# Notebook: a minibinder against a PadR N-terminal domain

The residue that gives this site its character is a tyrosine on a target helix, its ring exposed where a binder can reach it. A proline and a glycine lie just before it in the sequence, a second tyrosine sits on a neighboring helix, and a polar, charged loop and strand run along one edge. The target is the N-terminal domain of a PadR transcription regulator from Clostridium, a family best known for controlling genes by binding DNA.

The binder is a 77-residue minibinder made of helices. Everything said here about structure or binding comes from computation; nothing has been measured at the bench.

Target sequence: MEDKYKPLTESTYYVMTAFLYEKHGYAIKMFLEDKTHGRISLGPGTLYGIINKLNEKNYLTPIEDDENDKRNSYELTDEGKEVLKNEYERIKEIYTFGERFIGKKL

Starting binder: SFRAKLEKHGDALRELAGGDEWIQEAIIVALEQAEKENATTKSEARKQFLNFFSSSAPNFDYMVDEGFEIYQLAKAQ

This is the structural model for those sequences.
Amino acid sequence: MEDKYKPLTESTYYVMTAFLYEKHGYAIKMFLEDKTHGRISLGPGTLYGIINKLNEKNYLTPIEDDENDKRNSYELTDEGKEVLKNEYERIKEIYTFGERFIGKKL
Amino acid sequence: SFRAKLEKHGDALRELAGGDEWIQEAIIVALEQAEKENATTKSEARKQFLNFFSSSAPNFDYMVDEGFEIYQLAKAQ
């Protein structure tokens, strides 16, 4: 049984989210830098390490993307999408708790 | 370590990356991974470049050719 209550690391969460829109490591890097205004800036080693781990867990699967852009490309599996969705819902619960109780005192 | 051997060729790696630090690190990571997988041919090493670079890019073949030469020099150390 999968431990769906184990948090993802922040970098893994962002990388999996980016894979909803992009298919290869360089595009993931560009997407995250653009959408987070530079706050999430992943080096190639970290990015490759995350991609490889997600592939090992069957959260990503290799694909043939585009005849004109021949690089190692991936997409989220159904399992990967479910893991990402569960983590998003977990973070929403954390945010809602903070919104209700932290803002009143800070 | 193999990275340390590659970094002795740092000027060549920087030139190959056009001075771009991210690209230089990506080349190093590709060559480290090729060594970890015991690549002995250019074709075997080429697969690791595809993690970061498109084979459709005009400079791709040059990057692989020169990168593999550096790989061979580093392995011979």
């Amino acid at each position: 049984m999968e431990d769906k209550y184990k948090p993802l690391t922040e970098s893994t969460y962002y990388v999996m989210t980016a894979f909803l829109y992009e298919k290869h490591g360089y595009a993931i890097k560009m997407f995250l830098e653009d959408k987070t205004h530079g706050r999430i800036s992943l080096g190639p080693g970290t990015l490759y390490g995350i991609i490889n781990k997600l592939n090992e867990k069957n959260y990503l699967t290799p694909i043939e993307d585009d005849e004109n852009d021949k690089r190692n490309s991936y997409e989220l599996t159904d399992e990967g999408k479910e893991v990402l969705k569960n983590e998003y819902e977990r973070i929403k619960e954390i945010y809602t708790f903070g919104e209700r109780f932290i803002g009143k005192k800070l | 370590s193999f990275r340390a051997k590659l970094e002795k060729h740092g000027d060549a790696l920087r030139e190959l990356a056009g001075g771009d630090e991210w690209i230089q690190e990506a080349i190093i990571v590709a060559l480290e991974q090729a060594e970890k997988e015991n690549a002995t041919t250019k074709s075997e090493a080429r697969k690791q470049f595809l993690n970061f670079f498109s084979s459709s890019a005009p400079n791709f073949d040059y990057m692989v050719d020169e990168g593999f030469e550096i790989y061979q020099l580093a392995k011979a150390q």

The exposed tyrosine is the target's Y48, the proline P44, the second tyrosine Y26. In the starting model, binder helix 2 brings W22 against the target's Y26, K29, G43 and P44, with E25 and A26 on P44 and Q33 on Y48. Binder helix 3 adds F52 on P44 and Y48, and N51 on Y48. The loop after helix 3 runs beside the target's D69 and K70. Each step below changes the best design so far, and a change is kept only if the model prefers it.

## Step 1: L50S/S56K

The binder's L50, on helix 3, lies against the target's R71 and shares a backbone-to-backbone hydrogen bond with N72. S56, in the following loop, is only loosely near E67, N68, D69 and K70. The swaps put a small polar side chain at 50 and a positive charge at 56.

Per the model, L50S/S56K probably lowers affinity for the target, so the starting design stays in place. The new side chains have no trustworthy placement, so their contacts can't be read. One possible reason is that serine gives up leucine's greasy surface against R71.

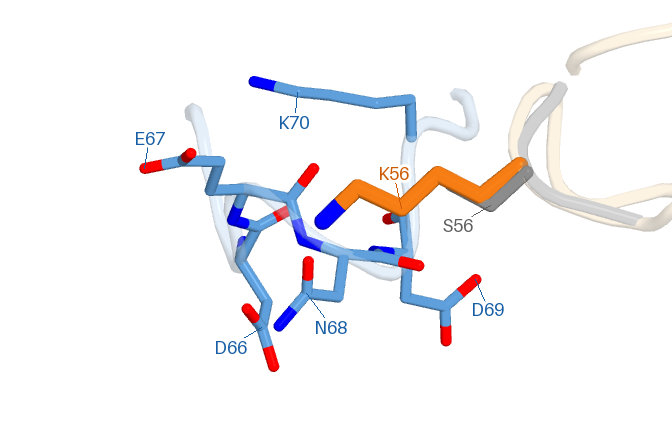
Close-up of S56K laid onto the earlier design's pose, with the old side chain in gray, the new one in orange and target residues E67, N68, D69 and K70 among those in blue. These views use one predicted model apiece and draw its polar contacts as dashes; the text counts only contacts that most of the models share.

## Step 2: L50D/F53S

L50 is again the residue against the target's R71 and N72. F53, in the loop just past helix 3, makes slight contact with K70 and R71. Here position 50 becomes acidic and position 53 loses its ring.

For binding to the target, L50D/F53S is predicted to be strongly detrimental, and the design is not carried forward. The model gives no reliable view of the new contacts. Both swaps remove hydrophobic bulk, which may be the shared problem, but the two effects can't be separated.

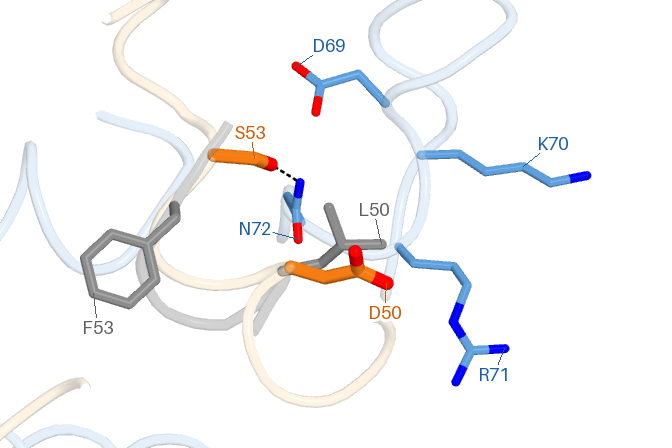
Close-up of L50D/F53S beside target residues D69, K70, R71 and N72.

## Step 3: E25R/F53D

The binder's E25, on helix 2, rests against the target's P44, while F53 is the loop ring near K70 and R71. One swap reverses a charge, and the other replaces an aromatic ring with an acid.

The binder with E25R/F53D should, by prediction, bind the target far less avidly than the best design so far, which remains the starting design. No dependable arrangement of the new side chains emerges. An acid near K70 and R71 might look attractive on charge alone, so the loss of F53's hydrophobic ring may matter more.

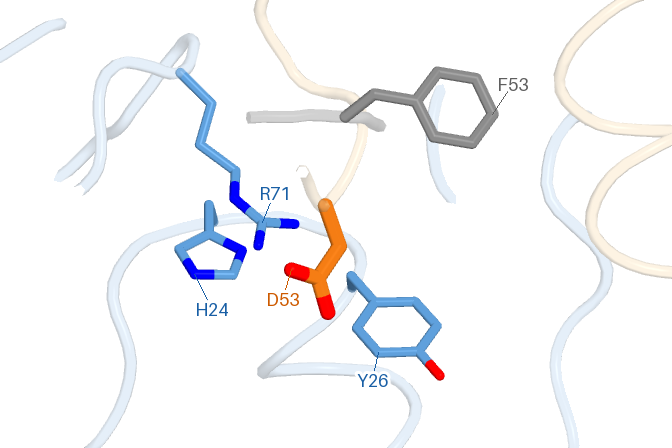
Close-up of F53D laid onto the earlier design's pose, near target residues H24, Y26 and R71.

## Step 4: K47M/F52Y

K47, on binder helix 3, contributes through its backbone, with a hydrogen bond to the target's N72. F52 lays its ring on P44 and Y48, and its backbone hydrogen-bonds to R71. Methionine removes the charge at 47, and tyrosine adds a hydroxyl at 52.

K47M/F52Y appears highly detrimental to binding in the model, and the earlier design is retained. The contacts after the change are too uncertain to describe. Tyrosine keeps the ring, so a plausible cost at 52 is the added polar group in a mostly hydrophobic contact.

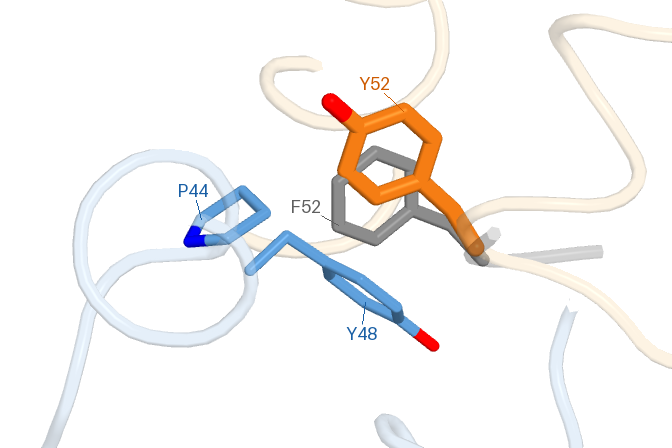
Close-up of F52Y beside target residues P44 and Y48.

## Step 5: W22K/L50Q

W22 is the broadest side-chain contact in the starting design: it covers the target's Y26, K29, G43 and P44 and hydrogen-bonds to the backbone of L42. L50 keeps its place by R71 and N72. The swaps bring in lysine at 22 and glutamine at 50.

Binder with W22K/L50Q — predicted to be a much weaker hit than the best design so far, so neither swap is kept. The model can't place the replacements with confidence. Lysine has no ring to cover Y26 and P44, and its positive charge would come near the target's K29, a likely though unisolated cause.

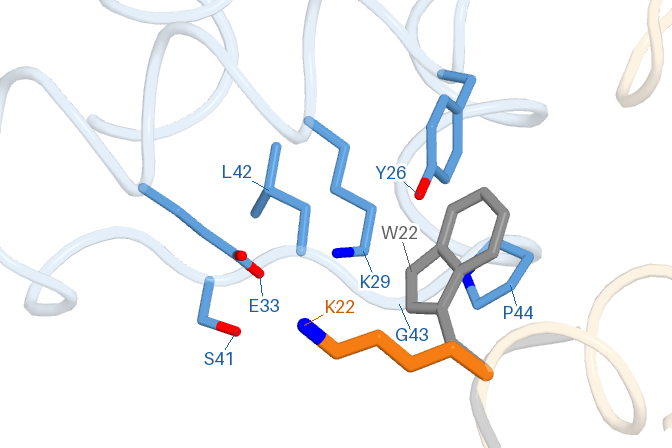
Close-up of W22K laid onto the earlier design's pose, with target residues Y26, K29, L42, G43 and P44 among those drawn.

## Step 6: Q48R/S54N

Q48, on binder helix 3, is just within reach of the target's Y48. S54, in the loop, hydrogen-bonds to D69. The swaps make 48 positively charged and 54 a larger polar residue.

Per the model, Q48R/S54N probably lowers affinity for the target, and the best design so far is unchanged. Where the new groups settle is unclear. Asparagine can still hydrogen-bond, but its larger size may not suit the spot serine occupies beside D69.

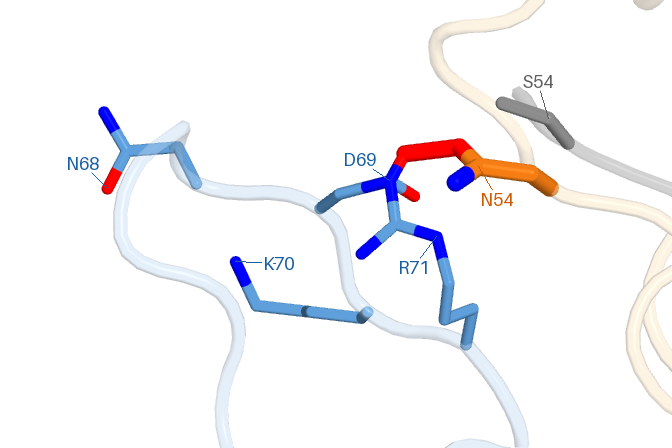
Close-up of S54N beside target residues N68, D69, K70 and R71.

## Step 7: K47P/N51R

K47 offers its backbone to the target's N72. N51, one helical turn on, lies against Y48 and uses its side chain to hydrogen-bond with N72. The swaps place proline within helix 3 and a long, charged arginine at 51.

For binding to the target, K47P/N51R is predicted to be detrimental, so both positions stay as they were. The model is unsure of the altered interface. Proline tends to disturb helices, which could unsettle the neighboring contacts, though arginine's bulk and charge may contribute as well.

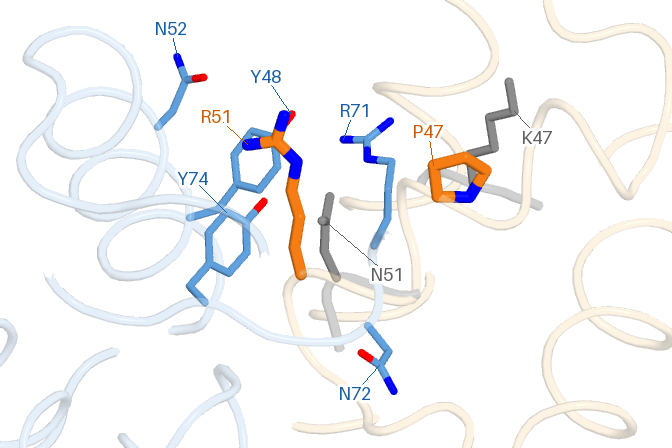
Close-up of N51R/K47P beside target residues Y48, N52, R71, N72 and Y74.

## Step 8: E25I/L50F

E25 touches the target's P44, and L50 sits by R71 and N72. Isoleucine makes 25 greasy, and phenylalanine makes 50 larger and aromatic.

The binder with E25I/L50F should, by prediction, bind the target far less avidly than the best design so far, so the starting design holds. With no trusted placement to examine, the contacts don't explain the size of the drop. Phenylalanine may simply be too large for the space at 50.

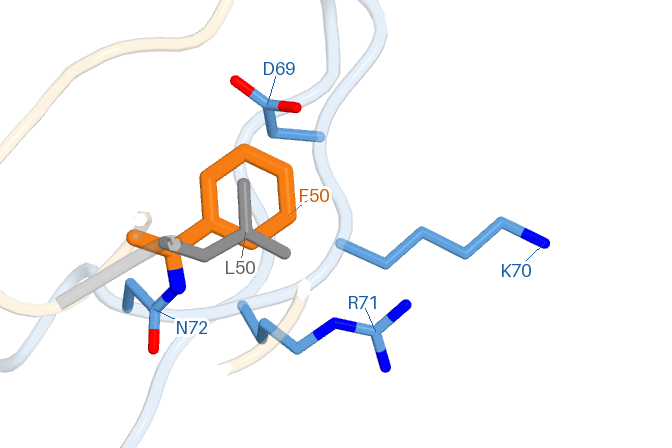
Close-up of L50F beside target residues D69, K70, R71 and N72.

## Step 9: N51V/S55P

N51 touches the target's Y48 and hydrogen-bonds to N72. S55, in the loop, bonds to the backbone of K70 through both its own backbone and its side chain. Valine is greasy and can't replace N51's side-chain hydrogen bond; proline is rigid and lacks serine's hydroxyl.

N51V/S55P appears beneficial to binding in the model and becomes the best design so far. The binder shifts on the target. V51 now lies against Y48 and I51 and shares a backbone-to-backbone hydrogen bond with G25, while P55 is only loosely near H24 and N72. Binder residues W22, I23 and V29 gain contact with the target's L47, Y26 and Y48 respectively. In exchange, L50 leaves R71 and S54 loses its bond to D69. Valine's hydrophobic surface probably suits Y48 and I51, but the pair was tested together.

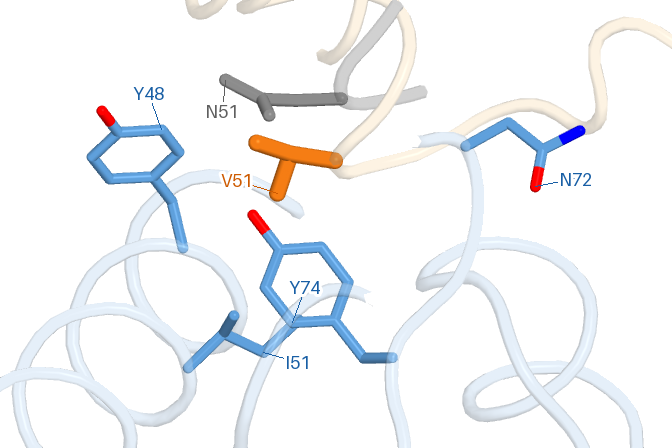
Close-up of N51V beside target residues Y48, I51, N72 and Y74.

## Step 10: E25F/F53I

In the shifted pose, the binder's E25 still rests on the target's P44. F53 now lies against Y26, and its backbone hydrogen-bonds to H24. The swaps add a ring at 25 and remove one at 53.

Binder with E25F/F53I — predicted to be a much weaker hit than the best design so far, so the step 9 design stays. The new side chains can't be located reliably. Isoleucine is hydrophobic but not aromatic, so a lost ring against Y26 is one possible reason.

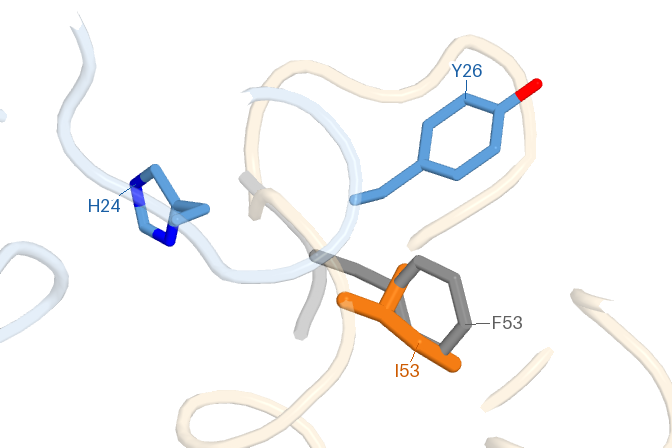
Close-up of F53I laid onto the earlier design's pose, near target residues H24 and Y26.

## Step 11: Q33M/F52N

Q33, on binder helix 2, touches the target's Y48. F52 lies on P44 and Y48 and shares a backbone-to-backbone hydrogen bond with Y26. Methionine makes 33 greasier, and asparagine makes 52 small and polar.

Per the model, Q33M/F52N probably lowers affinity for the target, and by a wide margin; the swaps are dropped. The resulting contacts remain unresolved. Losing the hydrophobic ring between P44 and Y48 is a reasonable suspect, though Q33M was not tested alone.

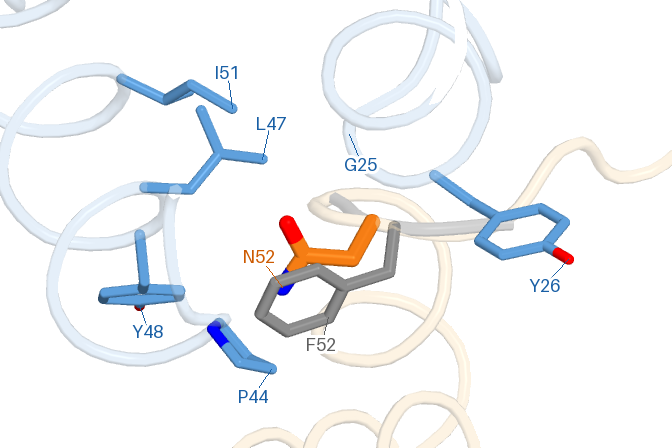
Close-up of F52N laid onto the earlier design's pose, with target residues Y26, P44, L47 and Y48 among those drawn.

## Step 12: A26V/R46Y

A26 is a small helix 2 residue resting on the target's P44. R46, on binder helix 3, comes loosely near N68 and K70. Valine adds bulk at 26, and tyrosine trades a positive charge for a ring at 46.

For binding to the target, A26V/R46Y is predicted to be detrimental, so the step 9 design carries on. V26 keeps its hold on P44, and Y46 gains contact with K70, but the binder's I23 loses Y26. Valine's extra bulk may push helix 2 slightly out of place.

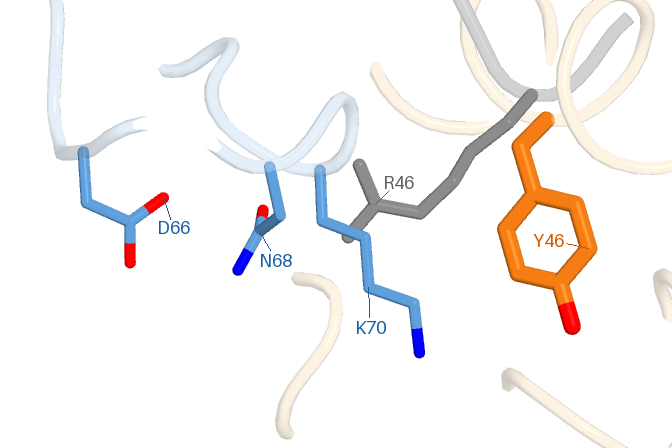
Close-up of R46Y beside target residues D66, N68 and K70.

## Step 13: I23Q/L50V

I23, on binder helix 2, lies against the target's Y26. L50 touches N72, and its backbone hydrogen-bonds to H24. Glutamine makes 23 polar, while valine trims 50 but keeps it hydrophobic.

The binder with I23Q/L50V should, by prediction, bind the target far less avidly than the best design so far, which is kept. Q23 has only slight contact with Y26. V50 still touches N72 but loses the bond to H24, and W22 lets go of G43 and L47. Polar glutamine is probably a poorer partner for Y26's ring.

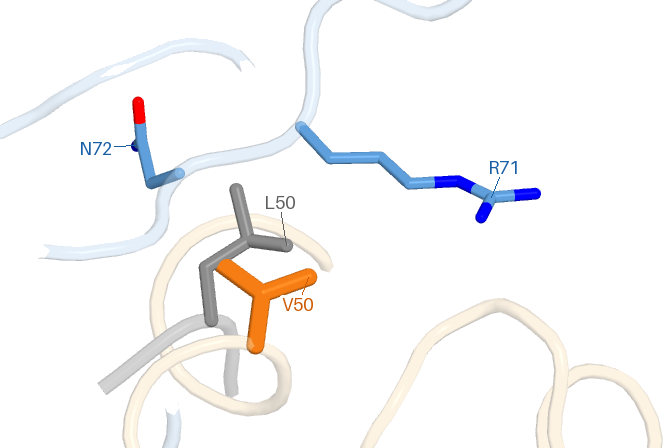
Close-up of L50V beside target residues R71 and N72.

## Step 14: L31I/V51N

L31, on binder helix 2, has no lasting contact with the target. V51 touches the target's Y48 and I51 and bonds backbone to backbone with G25. The first swap exchanges similar hydrophobic residues; the second returns 51 to the asparagine of the starting design.

L31I/V51N appears highly detrimental to binding in the model, and V51 stays. N51 touches Y48 and recovers a hydrogen bond to N72, but the contacts with G25 and I51 are gone. W22 also loses L47, I23 loses Y26, and Q48 loses its hydrogen bond to the target's Y48. Polar asparagine likely suits I51 less well than valine does.

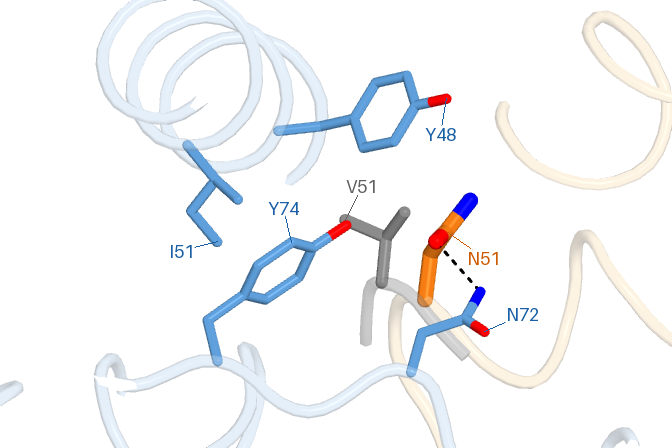
Close-up of V51N beside target residues Y48, I51, N72 and Y74.

## Step 15: A26S/P55S

A26 rests on the target's P44, and P55 lies loosely near H24 and N72. Serine adds a hydroxyl at 26 and restores the starting residue at 55.

Binder with A26S/P55S — predicted to be a much weaker hit than the best design so far, so both swaps are set aside. S26 still touches P44, while S55 has no lasting contact. These small changes don't account for so large a drop; losing proline's rigidity in the loop is one possibility.

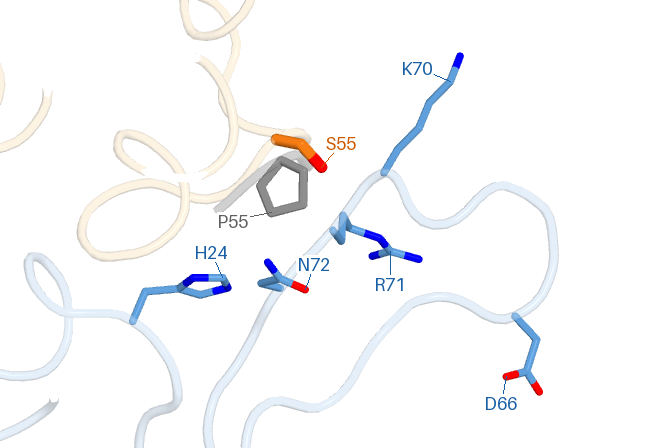
Close-up of P55S, with target residues H24, K70, R71 and N72 among those drawn.

## Step 16: D11E/E15K

Both residues are on binder helix 1, away from the target. D11E keeps the negative charge on a longer side chain, and E15K reverses a charge.

Per the model, D11E/E15K probably boosts affinity for the target, and the pair joins the best design so far. Neither position touches the target before or after the change, so the contacts don't explain the gain. An effect within the binder itself is possible, but nothing here shows it.

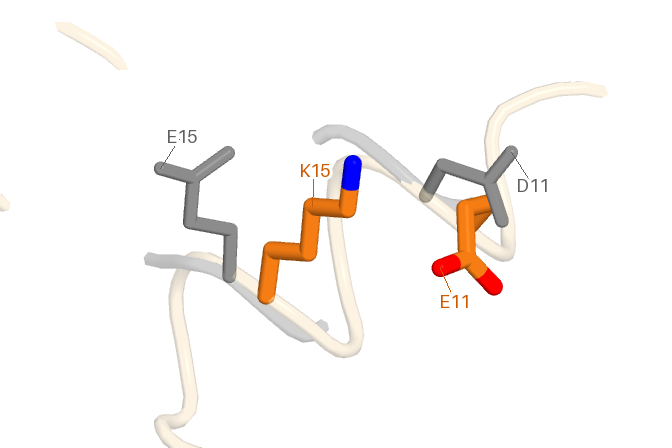
Close-up of D11E/E15K, with no target residue close enough to be drawn.

## Step 17: L50A/F53M

The binder's L50 touches the target's N72, and F53 sits loosely by H24 and Y26. Alanine cuts 50 back to a small stub, and methionine replaces the ring at 53 with a flexible chain.

For binding to the target, L50A/F53M is predicted to be strongly detrimental, and the step 16 design is retained. The pose moves. A50 still touches N72, but M53 is near H24 alone. Losing the aromatic ring near Y26 may contribute, though the shift affects both positions.

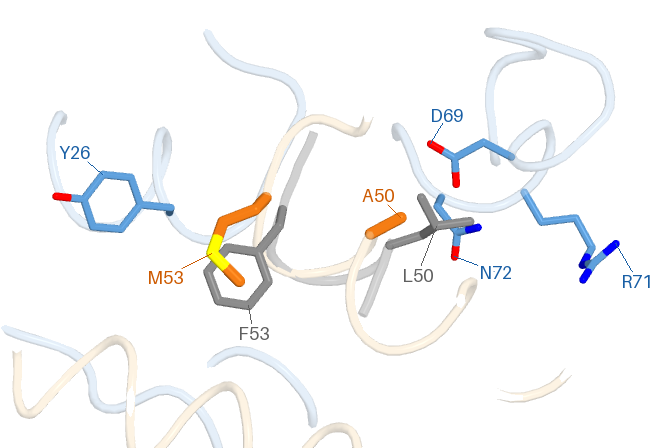
Close-up of L50A/F53M beside target residues Y26, D69, R71 and N72.

## Step 18: L50S/S56K

This is the pair from step 1, now placed in a binder that also carries the swaps from steps 9 and 16. L50 touches the target's N72 and no longer lies on R71; S56 has no lasting contact.

The binder with L50S/S56K should, by prediction, bind the target more avidly than the best design so far, and it takes over that place. S50 touches N72, hydrogen-bonds through its side chain to the backbone of R71, and uses its own backbone to bond with H24. K56 comes loosely near D65. Serine's small polar side chain seems to suit this pose, and lysine's charge is opposite to D65's, but the two contributions remain unseparated.

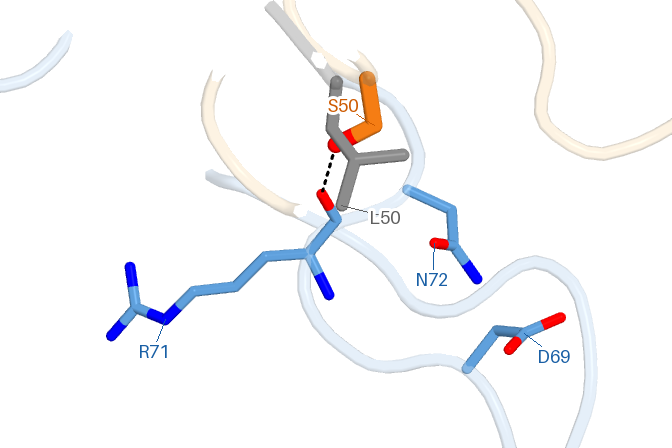
Close-up of L50S beside target residues D69, R71 and N72.

## Step 19: E44Q/Q48F

E44, on binder helix 3, has no lasting contact with the target. Q48 hydrogen-bonds to the target's Y48. Glutamine removes the charge at 44, and phenylalanine exchanges a polar group for a ring at 48.

E44Q/Q48F appears inconsequential for binding in the model, so the step 18 design remains the best. Q44 still touches nothing on the target, and F48 has only slight contact with Y48. The ring may offset the lost hydrogen bond, though the contacts are too thin to settle it.

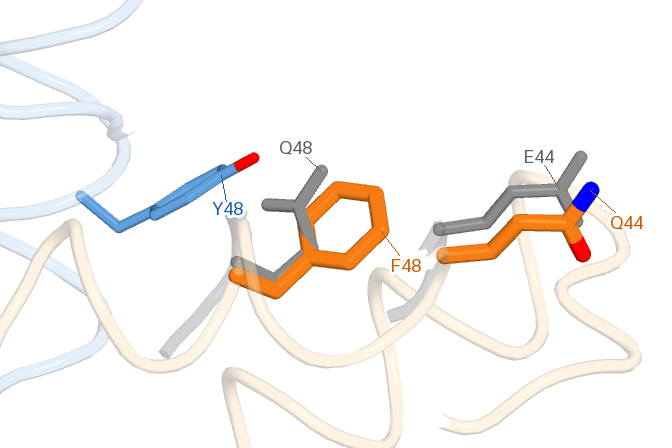
Close-up of Q48F/E44Q beside target residue Y48.

## The overall best

The step 18 design finishes as the overall best, with a large predicted gain over the start. It carries D11E, E15K, L50S, N51V, S55P and S56K.

Final binder: SFRAKLEKHGEALRKLAGGDEWIQEAIIVALEQAEKENATTKSEARKQFSVFFSPKAPNFDYMVDEGFEIYQLAKAQ

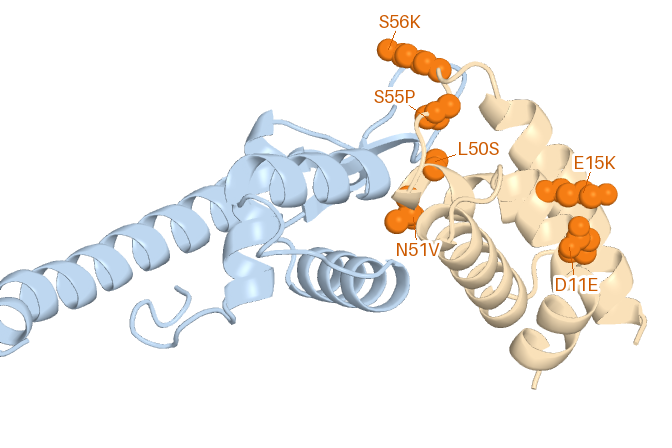
The whole final complex, with the target in pale blue, the binder in pale orange and the side chains that differ from the start as orange spheres.

## What this target wants from a binder

The predictions favor a hydrophobic, largely aromatic core around the target's Y26, P44 and Y48. W22 is its broadest contact, and F52 and F53 support it from helix 3 and the loop after it. Every replacement tried at these three positions is predicted to do much worse, including tyrosine at 52 and isoleucine or methionine at 53. Each was tested with a second swap, so the pattern is suggestive rather than isolated.

Around that core, I23 favors a hydrophobic side chain on Y26, and A26 appears best left small against P44. E25 also seems worth keeping, since arginine, isoleucine and phenylalanine all fare much worse in their pairs, though its contact with P44 doesn't explain why.

At 51, valine suits Y48 and I51 better than asparagine or arginine in the combinations tried. Position 50 depends on its surroundings: serine is unfavorable in the starting pose but favorable in the later one, while the other replacements tried there all do worse in their pairs. Position 48 looks more tolerant, accepting phenylalanine alongside E44Q, though arginine is part of a weaker pair.

Along the polar edge, positive charge has a plausible role: R46 forms a salt bridge with the target's D69 in the final model, and K56 sits near D65. Proline at 55 appears in the favored designs, but proline at 47, inside helix 3, belongs to a weaker one.

The predictions therefore advise against putting charge or small polar groups into the aromatic core, or disturbing helix 3. They also leave a caution: the helix 1 pair helps without touching the target, so visible contacts do not tell the whole story.